Q: The target is an HTH hxlR-type domain-containing protein from Actinomycetota: MTARKLAPPERSGGASCPVIEGVMGVLGRAWAGAVIEALLVGNTRFTEIARYVGGATDAVLSARLKELCARGLVIRHVEPGPPVSVTYTLTEAGHDAAPVLEAIRAYGQAHPEVTALT

The starting nanobody, numbered sequentially, is: QVQLVESGGALVQPGGSLRLSCAASGRISSLSAVRWYRQAPGKEREWVAYISLRNGFALYEDSVKGRFTISRDDARNTVYLQMNSLKPEDTAVYYCAADDPERNRPDAYWGQGTQVTVSS

Here is the predicted structure of the unmutated complex.
């Protein structure tokens, strides 16, 4: 170790950055909010969720549901039998995303240039 | 095991108000969320409002936002839908449905519906 540290010292005090980054890594994914919203209004079947969301391919929608399950916002239920029955439901953490998504919606409506919608 | 019974539907004039009740015969404290839906003749059932029974946060379909308010009364084991500024397009059978958190089943319990008619 010839031991010149070229990087400056890391600034401490960024505890909120990992939390926000972690949450945005889930909720900030394309269609993630729309999927949660579909479940909030009572959709449970993949086809119902897809119809509600409207713009995502099946592959993207499937990936988002898998990510939401992995992060503990959604539970995937499989009932065996002919036919196999698959449903998706929100966990407590998934339901608690509703105020966050509503705040995001309000922010986007107040600042439409940020969202580049319409 | 929980039974839901809607009441309060009536015939009202445009601009009028109604309060619908969704009374639970079982323990409402064992439920996680309640939704109101409505279904007009010949149409698909549509979602109207949602309330979390954990934290009271409410969501509304855009066409009713500002006119309808969902609330709960734990003492009466009842969820309400206050409907103001009623329009003819609000005419429908209104249903409440509740989630079963023990089985993680949304809309596990349904009432039989209450008719709301808005006409002069």
């Amino acid at each position: 170790m010839t031991a010149r540290k070229l990087a400056p010292p890391e600034r401490s005090g960024g505890a909120s950055c990992p939390v926000i980054e972690g949450v945005m890594g889930v909720l900030g994914r394309a269609w993630a909010g729309a999927v949660i919203e579909a479940l909030l209004v009572g959709n449970t079947r993949f086809t119902e969720i897809a119809r509600y969301v409207g713009g995502a391919t099946d592959a993207v929608l499937s990936a988002r549901l898998k990510e939401l399950c992995a992060r503990g916002l959604v539970i995937r239920h499989v009932e065996p039998g002919p036919p196999v029955s698959v449903t998706y439901t929100l966990t407590e953490a998934g339901h608690d995303a509703a105020p966050v998504l509503e705040a995001i919606r309000a922010y986007g409506q107040a600042h439409p240039e940020v969202t580049a919608l319409t | 095991q929980v039974q839901l019974v809607e009441s309060g539907g009536a015939l009202v004039q445009p601009g009028g108000s109604l309060r619908l009740s969704c009374a639970a015969s079982g323990r409402i404290s064992s439920l996680s969320a309640v939704r109101w839906y409505r279904q007009a003749p010949g149409k698909e059932r549509e979602w109207v409002a949602y309330i979390s029974l954990r934290n009271g946060f409410a969501l509304y379909e855009d066409s009713v936002k500002g006119r309808f308010t969902i609330s709960r009364d734990d003492a009466r084991n009842t969820v309400y839908l206050q409907m103001n500024s009623l329009k003819p397009e609000d005419t429908a059978v209104y249903y409440c449905a509740a989630d079963d958190p023990e089985r993680n089943r949304p809309d596990a319990y349904w009432g039989q519906g209450t008719q709301v008619t808005v006409s002069s």

A: Every structure and binding outcome here is predicted, not measured.

Q: The first trial changes the binder's tyrosine 50 to histidine, phenylalanine 57 to leucine and arginine 105 to tyrosine. What happens?

A: Tyr50 rests on target Leu40 and hydrogen-bonds to His95, Phe57 covers target Ala98, Pro99 and Glu102, and Arg105 pairs with target Glu79. The mutations are predicted to diminish binding sharply. No reliable pose emerges, perhaps because smaller side chains cover less surface. The starting design remains the parent, the best so far.

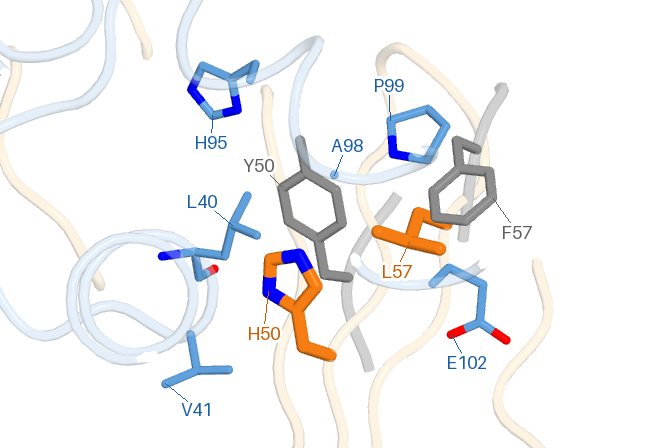
Binder tyrosine 50 to histidine and phenylalanine 57 to leucine (old gray, new orange), with target Leu40, His95 and Pro99 (blue). These views use one predicted model apiece and draw its polar contacts as dashes; the discussion ignores those that don't recur across predictions.

Q: What about arginine 35 to histidine, tyrosine 50 to threonine and asparagine 55 to arginine?

A: Arg35 hydrogen-bonds to the target's Leu40 backbone and lies against Val41 and Gly42, while Asn55 bonds to target Asp96. This variant greatly underperforms in silico. Its placement is uncertain, and no single mutation can be blamed.

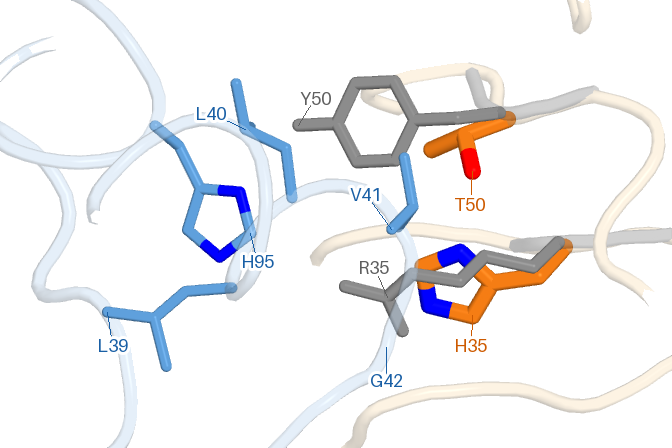
Arginine 35 to histidine and tyrosine 50 to threonine, overlaid on the parent's pose near target Leu40 and His95.

Q: And arginine 35 to tryptophan with tyrosine 50 to methionine?

A: Both original residues meet target Leu40. Replacing them is predicted to diminish binding severely, leaving no dependable pose. Hydrophobic bulk apparently cannot substitute for their shapes and hydrogen bonds.

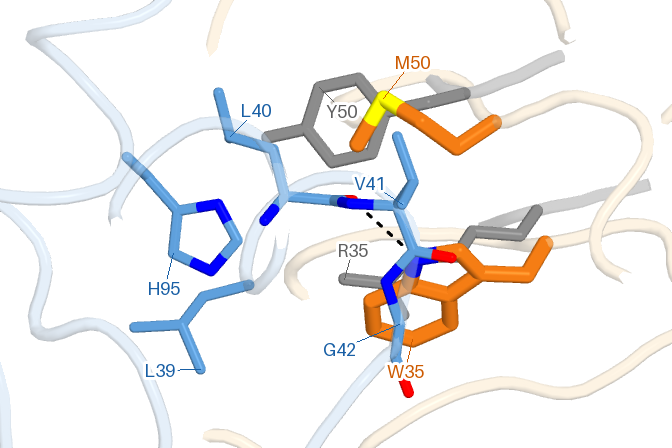
Arginine 35 to tryptophan and tyrosine 50 to methionine, near target Leu40 and His95.

Q: How do serine 52 to arginine, alanine 58 to glycine and proline 101 to lysine fare?

A: None of the old residues touches the target consistently. The combination outperforms in silico and becomes the parent. Arg52 forms salt bridges with target Glu92 and Asp96 and leans on His95. Lys101 grazes target Glu92, and Gly58 makes no lasting contact. Elsewhere, binder Lys65 pairs with target Glu102, while binder Arg54 stops resting on Glu92. Positive charge probably suits this acidic patch, though no mutation is isolated.

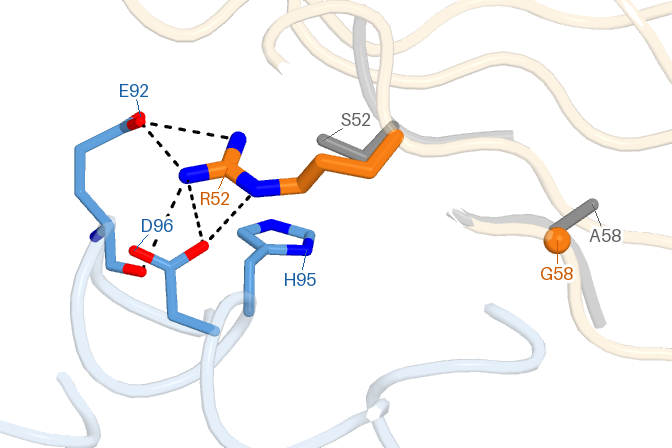
Serine 52 to arginine and alanine 58 to glycine, with target Glu92, His95 and Asp96.

Q: What comes of arginine 52 to serine plus arginine 54 to serine?

A: Both arginines pair with target Asp96, and Arg52 also with Glu92. The change is predicted to diminish binding. Ser52 loses contact and Ser54 only brushes Asp96. Hydrogen bonds gained by binder Arg35 and Asn55 seem not to repay the lost salt bridges.

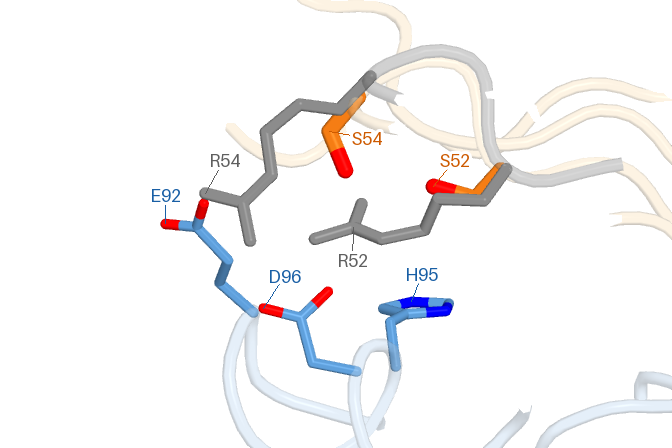
Arginines 52 and 54 to serine, near target Glu92 and Asp96.

Q: What of tyrosine 50 to aspartate, phenylalanine 57 to histidine and aspartate 107 to serine?

A: The rings cover target Leu40 and Pro99, and Asp107 skims target Gly42. In silico, the variant underperforms by a wide margin. There is no trustworthy pose, but polar replacements plausibly suit those nonpolar surfaces poorly.

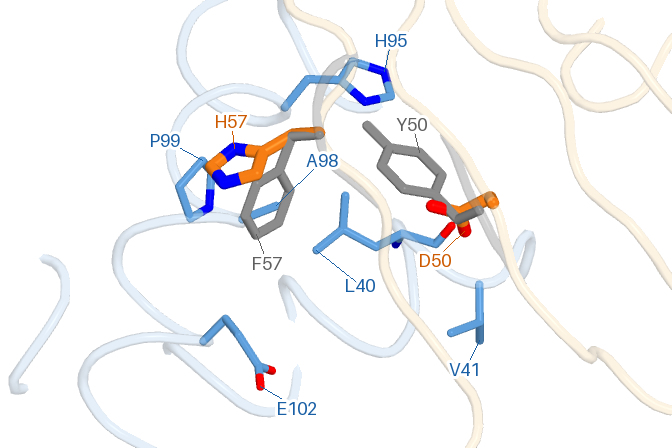
Tyrosine 50 to aspartate and phenylalanine 57 to histidine, overlaid on the parent's pose near target Leu40 and Pro99.

Q: And arginine 35 to phenylalanine with tyrosine 50 to leucine?

A: The originals hydrogen-bond to target Leu40 and His95, respectively. This pair is predicted to diminish binding greatly. The model cannot settle on a pose, possibly because neither new side chain can make those bonds.

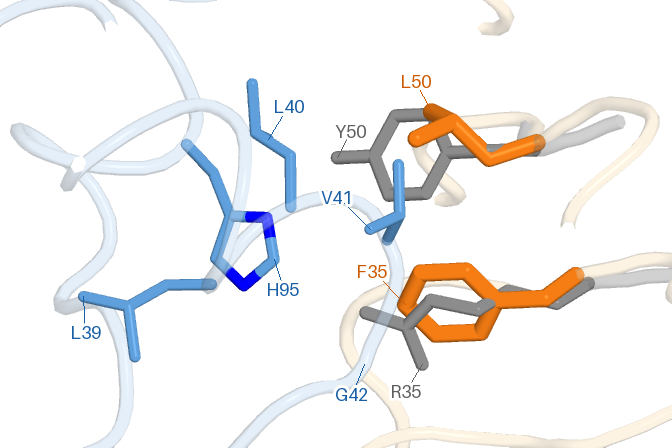
Arginine 35 to phenylalanine and tyrosine 50 to leucine, near target Leu40 and His95.

Q: What follows from arginine 54 to asparagine, phenylalanine 57 to glutamate and leucine 59 to methionine?

A: Arg54 pairs with target Asp96, Phe57 covers target Ala98, Pro99 and Glu102, and Leu59 touches target Leu40 and Glu102. The variant underperforms heavily in silico and cannot be placed reliably. Removing positive charge and adding negative charge may repel this acidic helix.

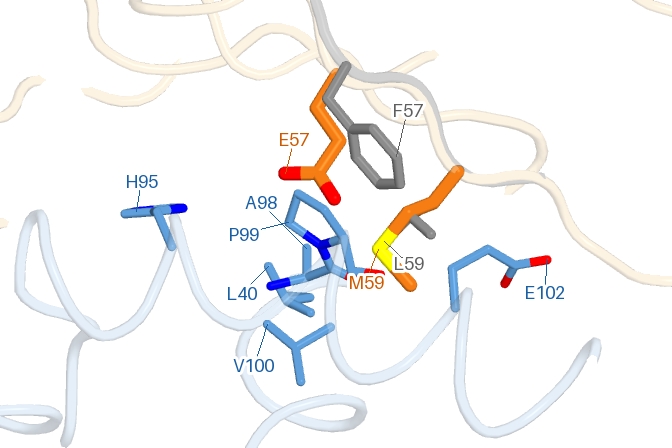
Phenylalanine 57 to glutamate and leucine 59 to methionine, overlaid on the parent's pose near target Leu40, Pro99 and Glu102.

Q: How about tyrosine 50 to valine, arginine 54 to tyrosine and aspartate 99 to tyrosine?

A: Tyr50 and, faintly, Asp99 meet target His95, while Arg54 engages target Asp96. Together the mutations are predicted to diminish binding steeply. The pose is unresolved, but the loss of Tyr50's ring and Arg54's charge is a plausible cause.

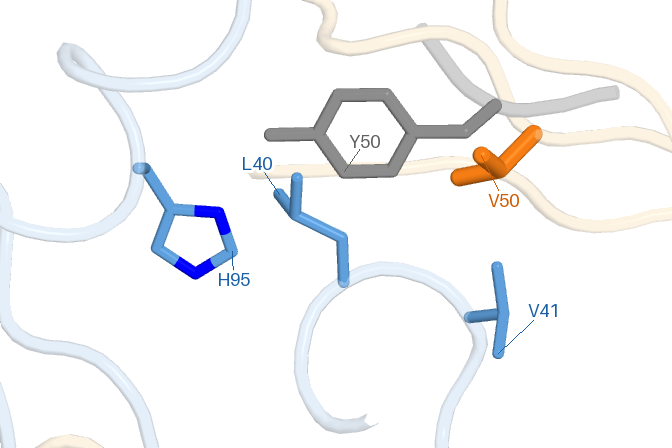
Tyrosine 50 to valine, near target Leu40, Val41 and His95.

Q: What does aspartate 107 to asparagine do alone?

A: Asp107 only skims target Gly42. The mutation is predicted to boost binding and is carried forward. Asn107 makes the same faint contact, so contacts don't explain the gain. Shedding negative charge may help.

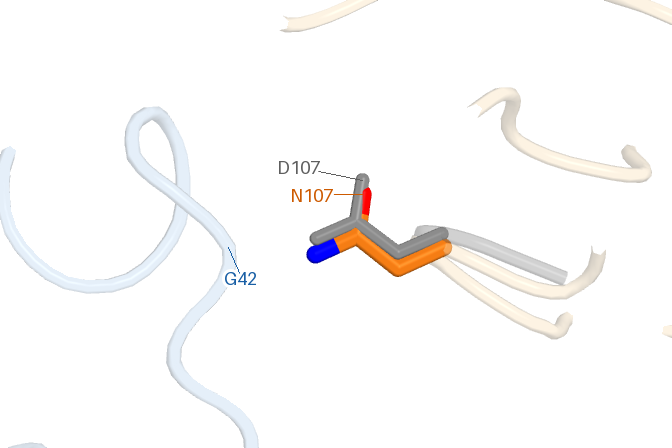
Aspartate 107 to asparagine, near target Gly42.

Q: And aspartate 99 to lysine with proline 106 to alanine?

A: Asp99 grazes target His95, and Pro106 sits on target Thr44 and Thr89. Predicted binding is about unchanged, so the parent stays. Lys99 brushes target Leu90 and His95, Ala106 shifts onto target Gly42, and binder Arg35 and Lys101 add contacts. Gains and losses may cancel.

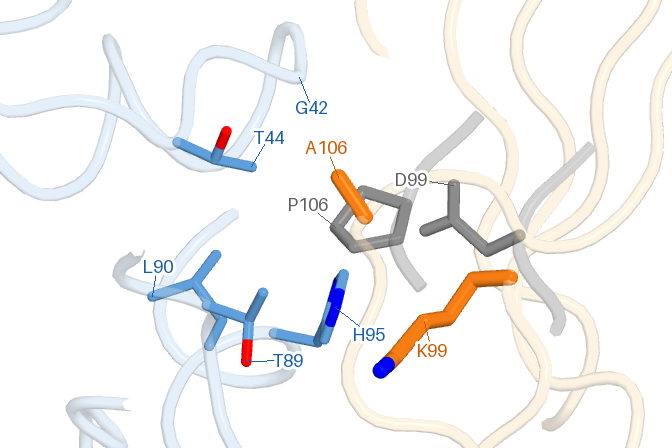
Aspartate 99 to lysine and proline 106 to alanine, with target Gly42, Thr44, Thr89 and His95.

Q: What about isoleucine 28 to threonine?

A: Ile28 has no lasting contact with the target. The variant roughly ties in silico and is not kept. Thr28 has none either, which probably explains the tie.

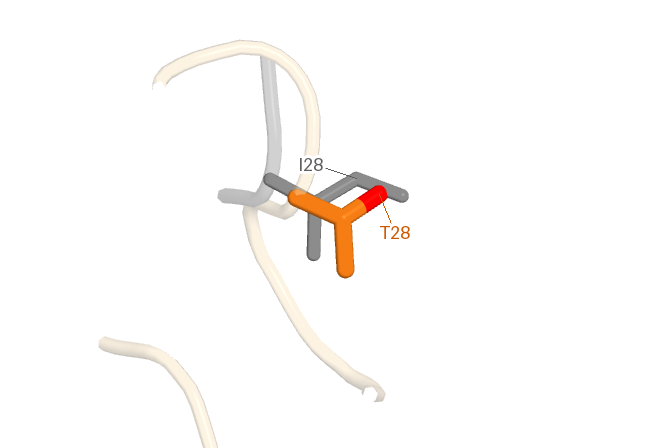
Isoleucine 28 to threonine, with no target residue nearby.

Q: How does alanine 33 to valine fare with proline 106 to alanine?

A: Ala33 lacks a regular partner, while Pro106 rests on target Thr44 and Thr89. The pair outperforms in silico, giving a new parent. Val33 just reaches target His95, and Ala106 only skims those threonines. Valine may fill space better, but such light contacts explain little, and neither mutation appears alone.

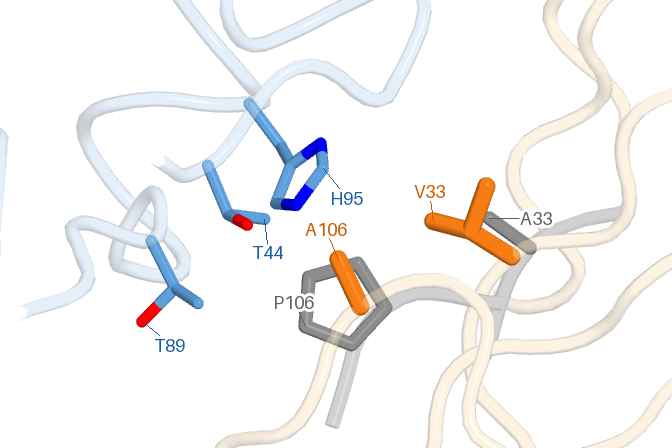
Alanine 33 to valine and proline 106 to alanine, with target Thr44, Thr89 and His95.

Q: And asparagine 104 to leucine?

A: Asn104 lies against target His77. Predicted binding holds steady, and the parent stands. Leu104 touches target Ile75 and His77, and its backbone hydrogen-bonds to the latter, suggesting that extra contact on this strand adds little.

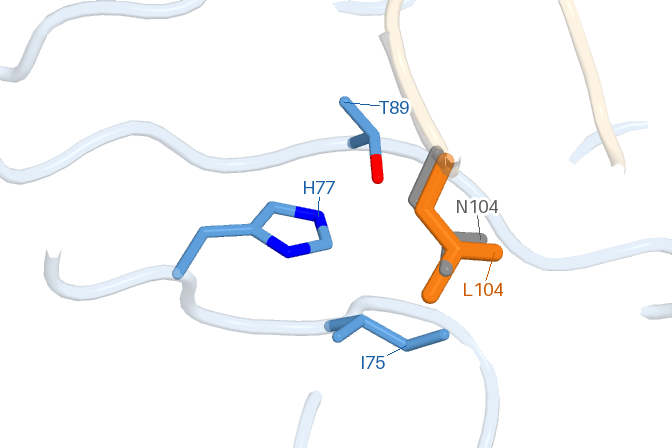
Asparagine 104 to leucine, near target Ile75 and His77.

Q: What does arginine 52 to serine do by itself?

A: Arg52 engages target Glu92, His95 and Asp96. The reversion comes out about level in silico and is not adopted. Ser52 loses those contacts, but binder Arg54 settles against Glu92. Since removing both arginines underperforms, Arg54 may cover for its neighbor.

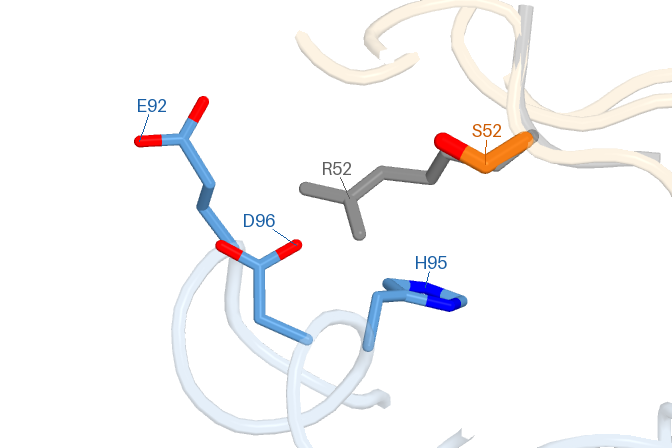
Arginine 52 to serine, near target Glu92, His95 and Asp96.

Q: And arginine 52 to serine together with lysine 101 to isoleucine?

A: Both old residues reach target Glu92, Lys101 only lightly. Predicted binding scarcely moves, so the parent remains. Neither replacement holds a contact, and binder Arg54 again leans on Glu92, perhaps compensating.

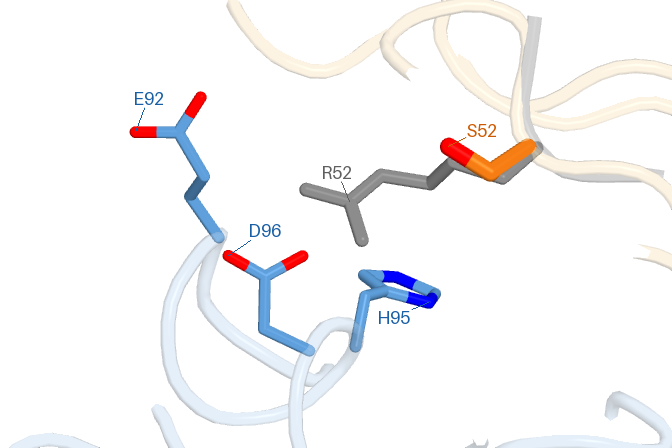
Arginine 52 to serine in the double mutant, near target Glu92 and Asp96.

Q: What happens with arginine 35 to glutamine and arginine 54 to phenylalanine?

A: Arg35 spans target Leu40 to Gly42, and Arg54 pairs with target Asp96. The change is predicted to diminish binding strongly. Gln35 keeps the backbone hydrogen bond but no longer covers Val41 and Gly42, and Phe54 finds no partner. Binder Leu59 also leaves target Leu40, and binder Asp99 nears the like-charged target Glu92. The lost packing and salt bridge may both matter.

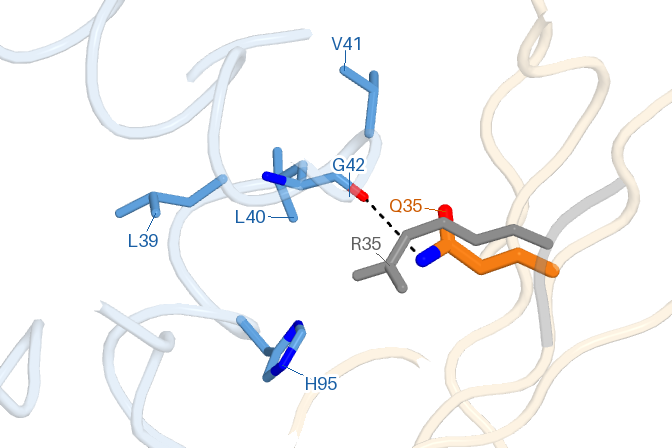
Arginine 35 to glutamine, near target Leu40, Val41 and Gly42.

Q: How about arginine 35 to valine, tyrosine 50 to leucine and asparagine 104 to tyrosine?

A: Arg35 and Tyr50 meet target Leu40, and Asn104 touches target His77. This variant drastically underperforms in silico, with no credible pose. Lost hydrogen bonds at 35 and 50 are likelier causes than the change at 104, which tolerates leucine.

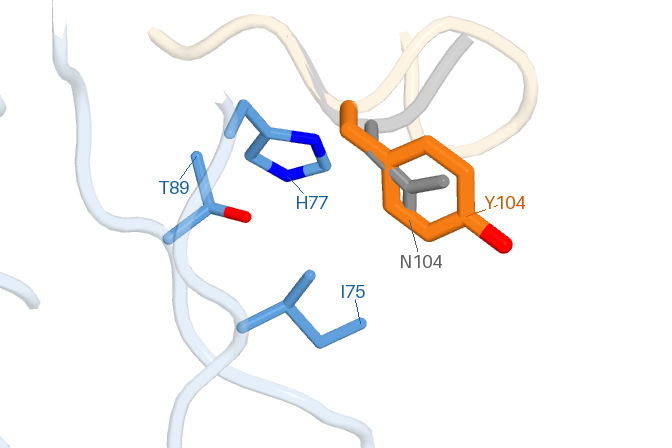
Asparagine 104 to tyrosine, near target Ile75, His77 and Thr89.

Q: And arginine 35 to phenylalanine, aspartate 99 to serine and asparagine 107 to glutamate?

A: Arg35 bonds to the target's Leu40 backbone, while Asp99 and Asn107 graze target His95 and Gly42. The set is predicted to diminish binding greatly. Phe35 still covers target Val41 and Gly42 but lacks the hydrogen bond, and Ser99 and Glu107 lose contact. The missing bond and renewed negative charge at 107 could both contribute.

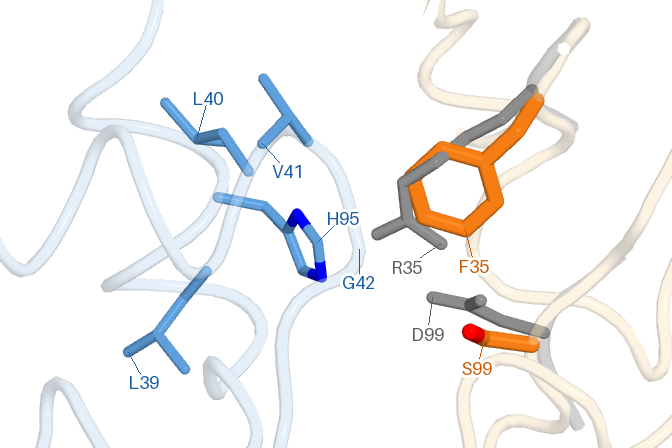
Arginine 35 to phenylalanine and aspartate 99 to serine, near target Leu40, Val41 and His95.

Q: Which design is best overall?

A: The parent from the thirteenth trial, which far outperforms the start in silico. It carries Val33, Arg52, Gly58, Lys101, Ala106 and Asn107: QVQLVESGGALVQPGGSLRLSCAASGRISSLSVVRWYRQAPGKEREWVAYIRLRNGFGLYEDSVKGRFTISRDDARNTVYLQMNSLKPEDTAVYYCAADDKERNRANAYWGQGTQVTVSS

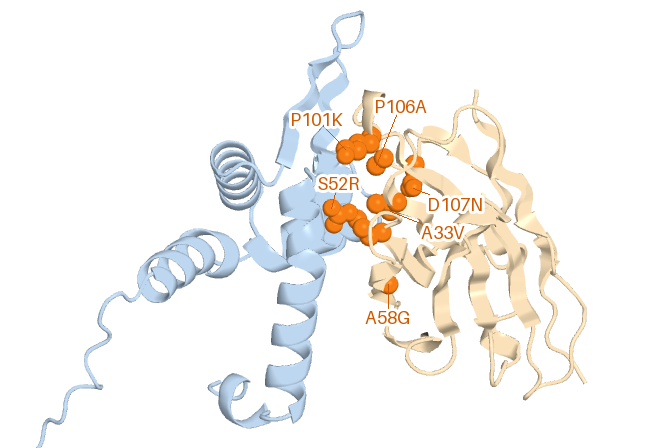
The final complex, with the target pale blue, the binder pale orange and mutated side chains as orange spheres.

Q: What does this target want from a binder?

A: The predictions favor Arg35 and Tyr50, which combine packing with hydrogen bonds around target Leu40, Val41 and His95, supported by binder Tyr37 and Trp47. They also favor nonpolar cover from Phe57 and Leu59 over target Pro99 and Leu40. Every variant replacing binder residue 35, 50, 57 or 59 greatly underperforms in silico, although none changes alone.

Facing target Glu92 and Asp96, the predictions favor positive charge, with binder Arg52 dispensable while Arg54 remains. They prefer neutral asparagine to aspartate at binder position 107, and favor Val33 and Ala106 as a pair. They argue against removing both arginines at 52 and 54, putting acidic side chains at the interface, or trading the hydrogen bonds at 35 and 50 for hydrophobic bulk.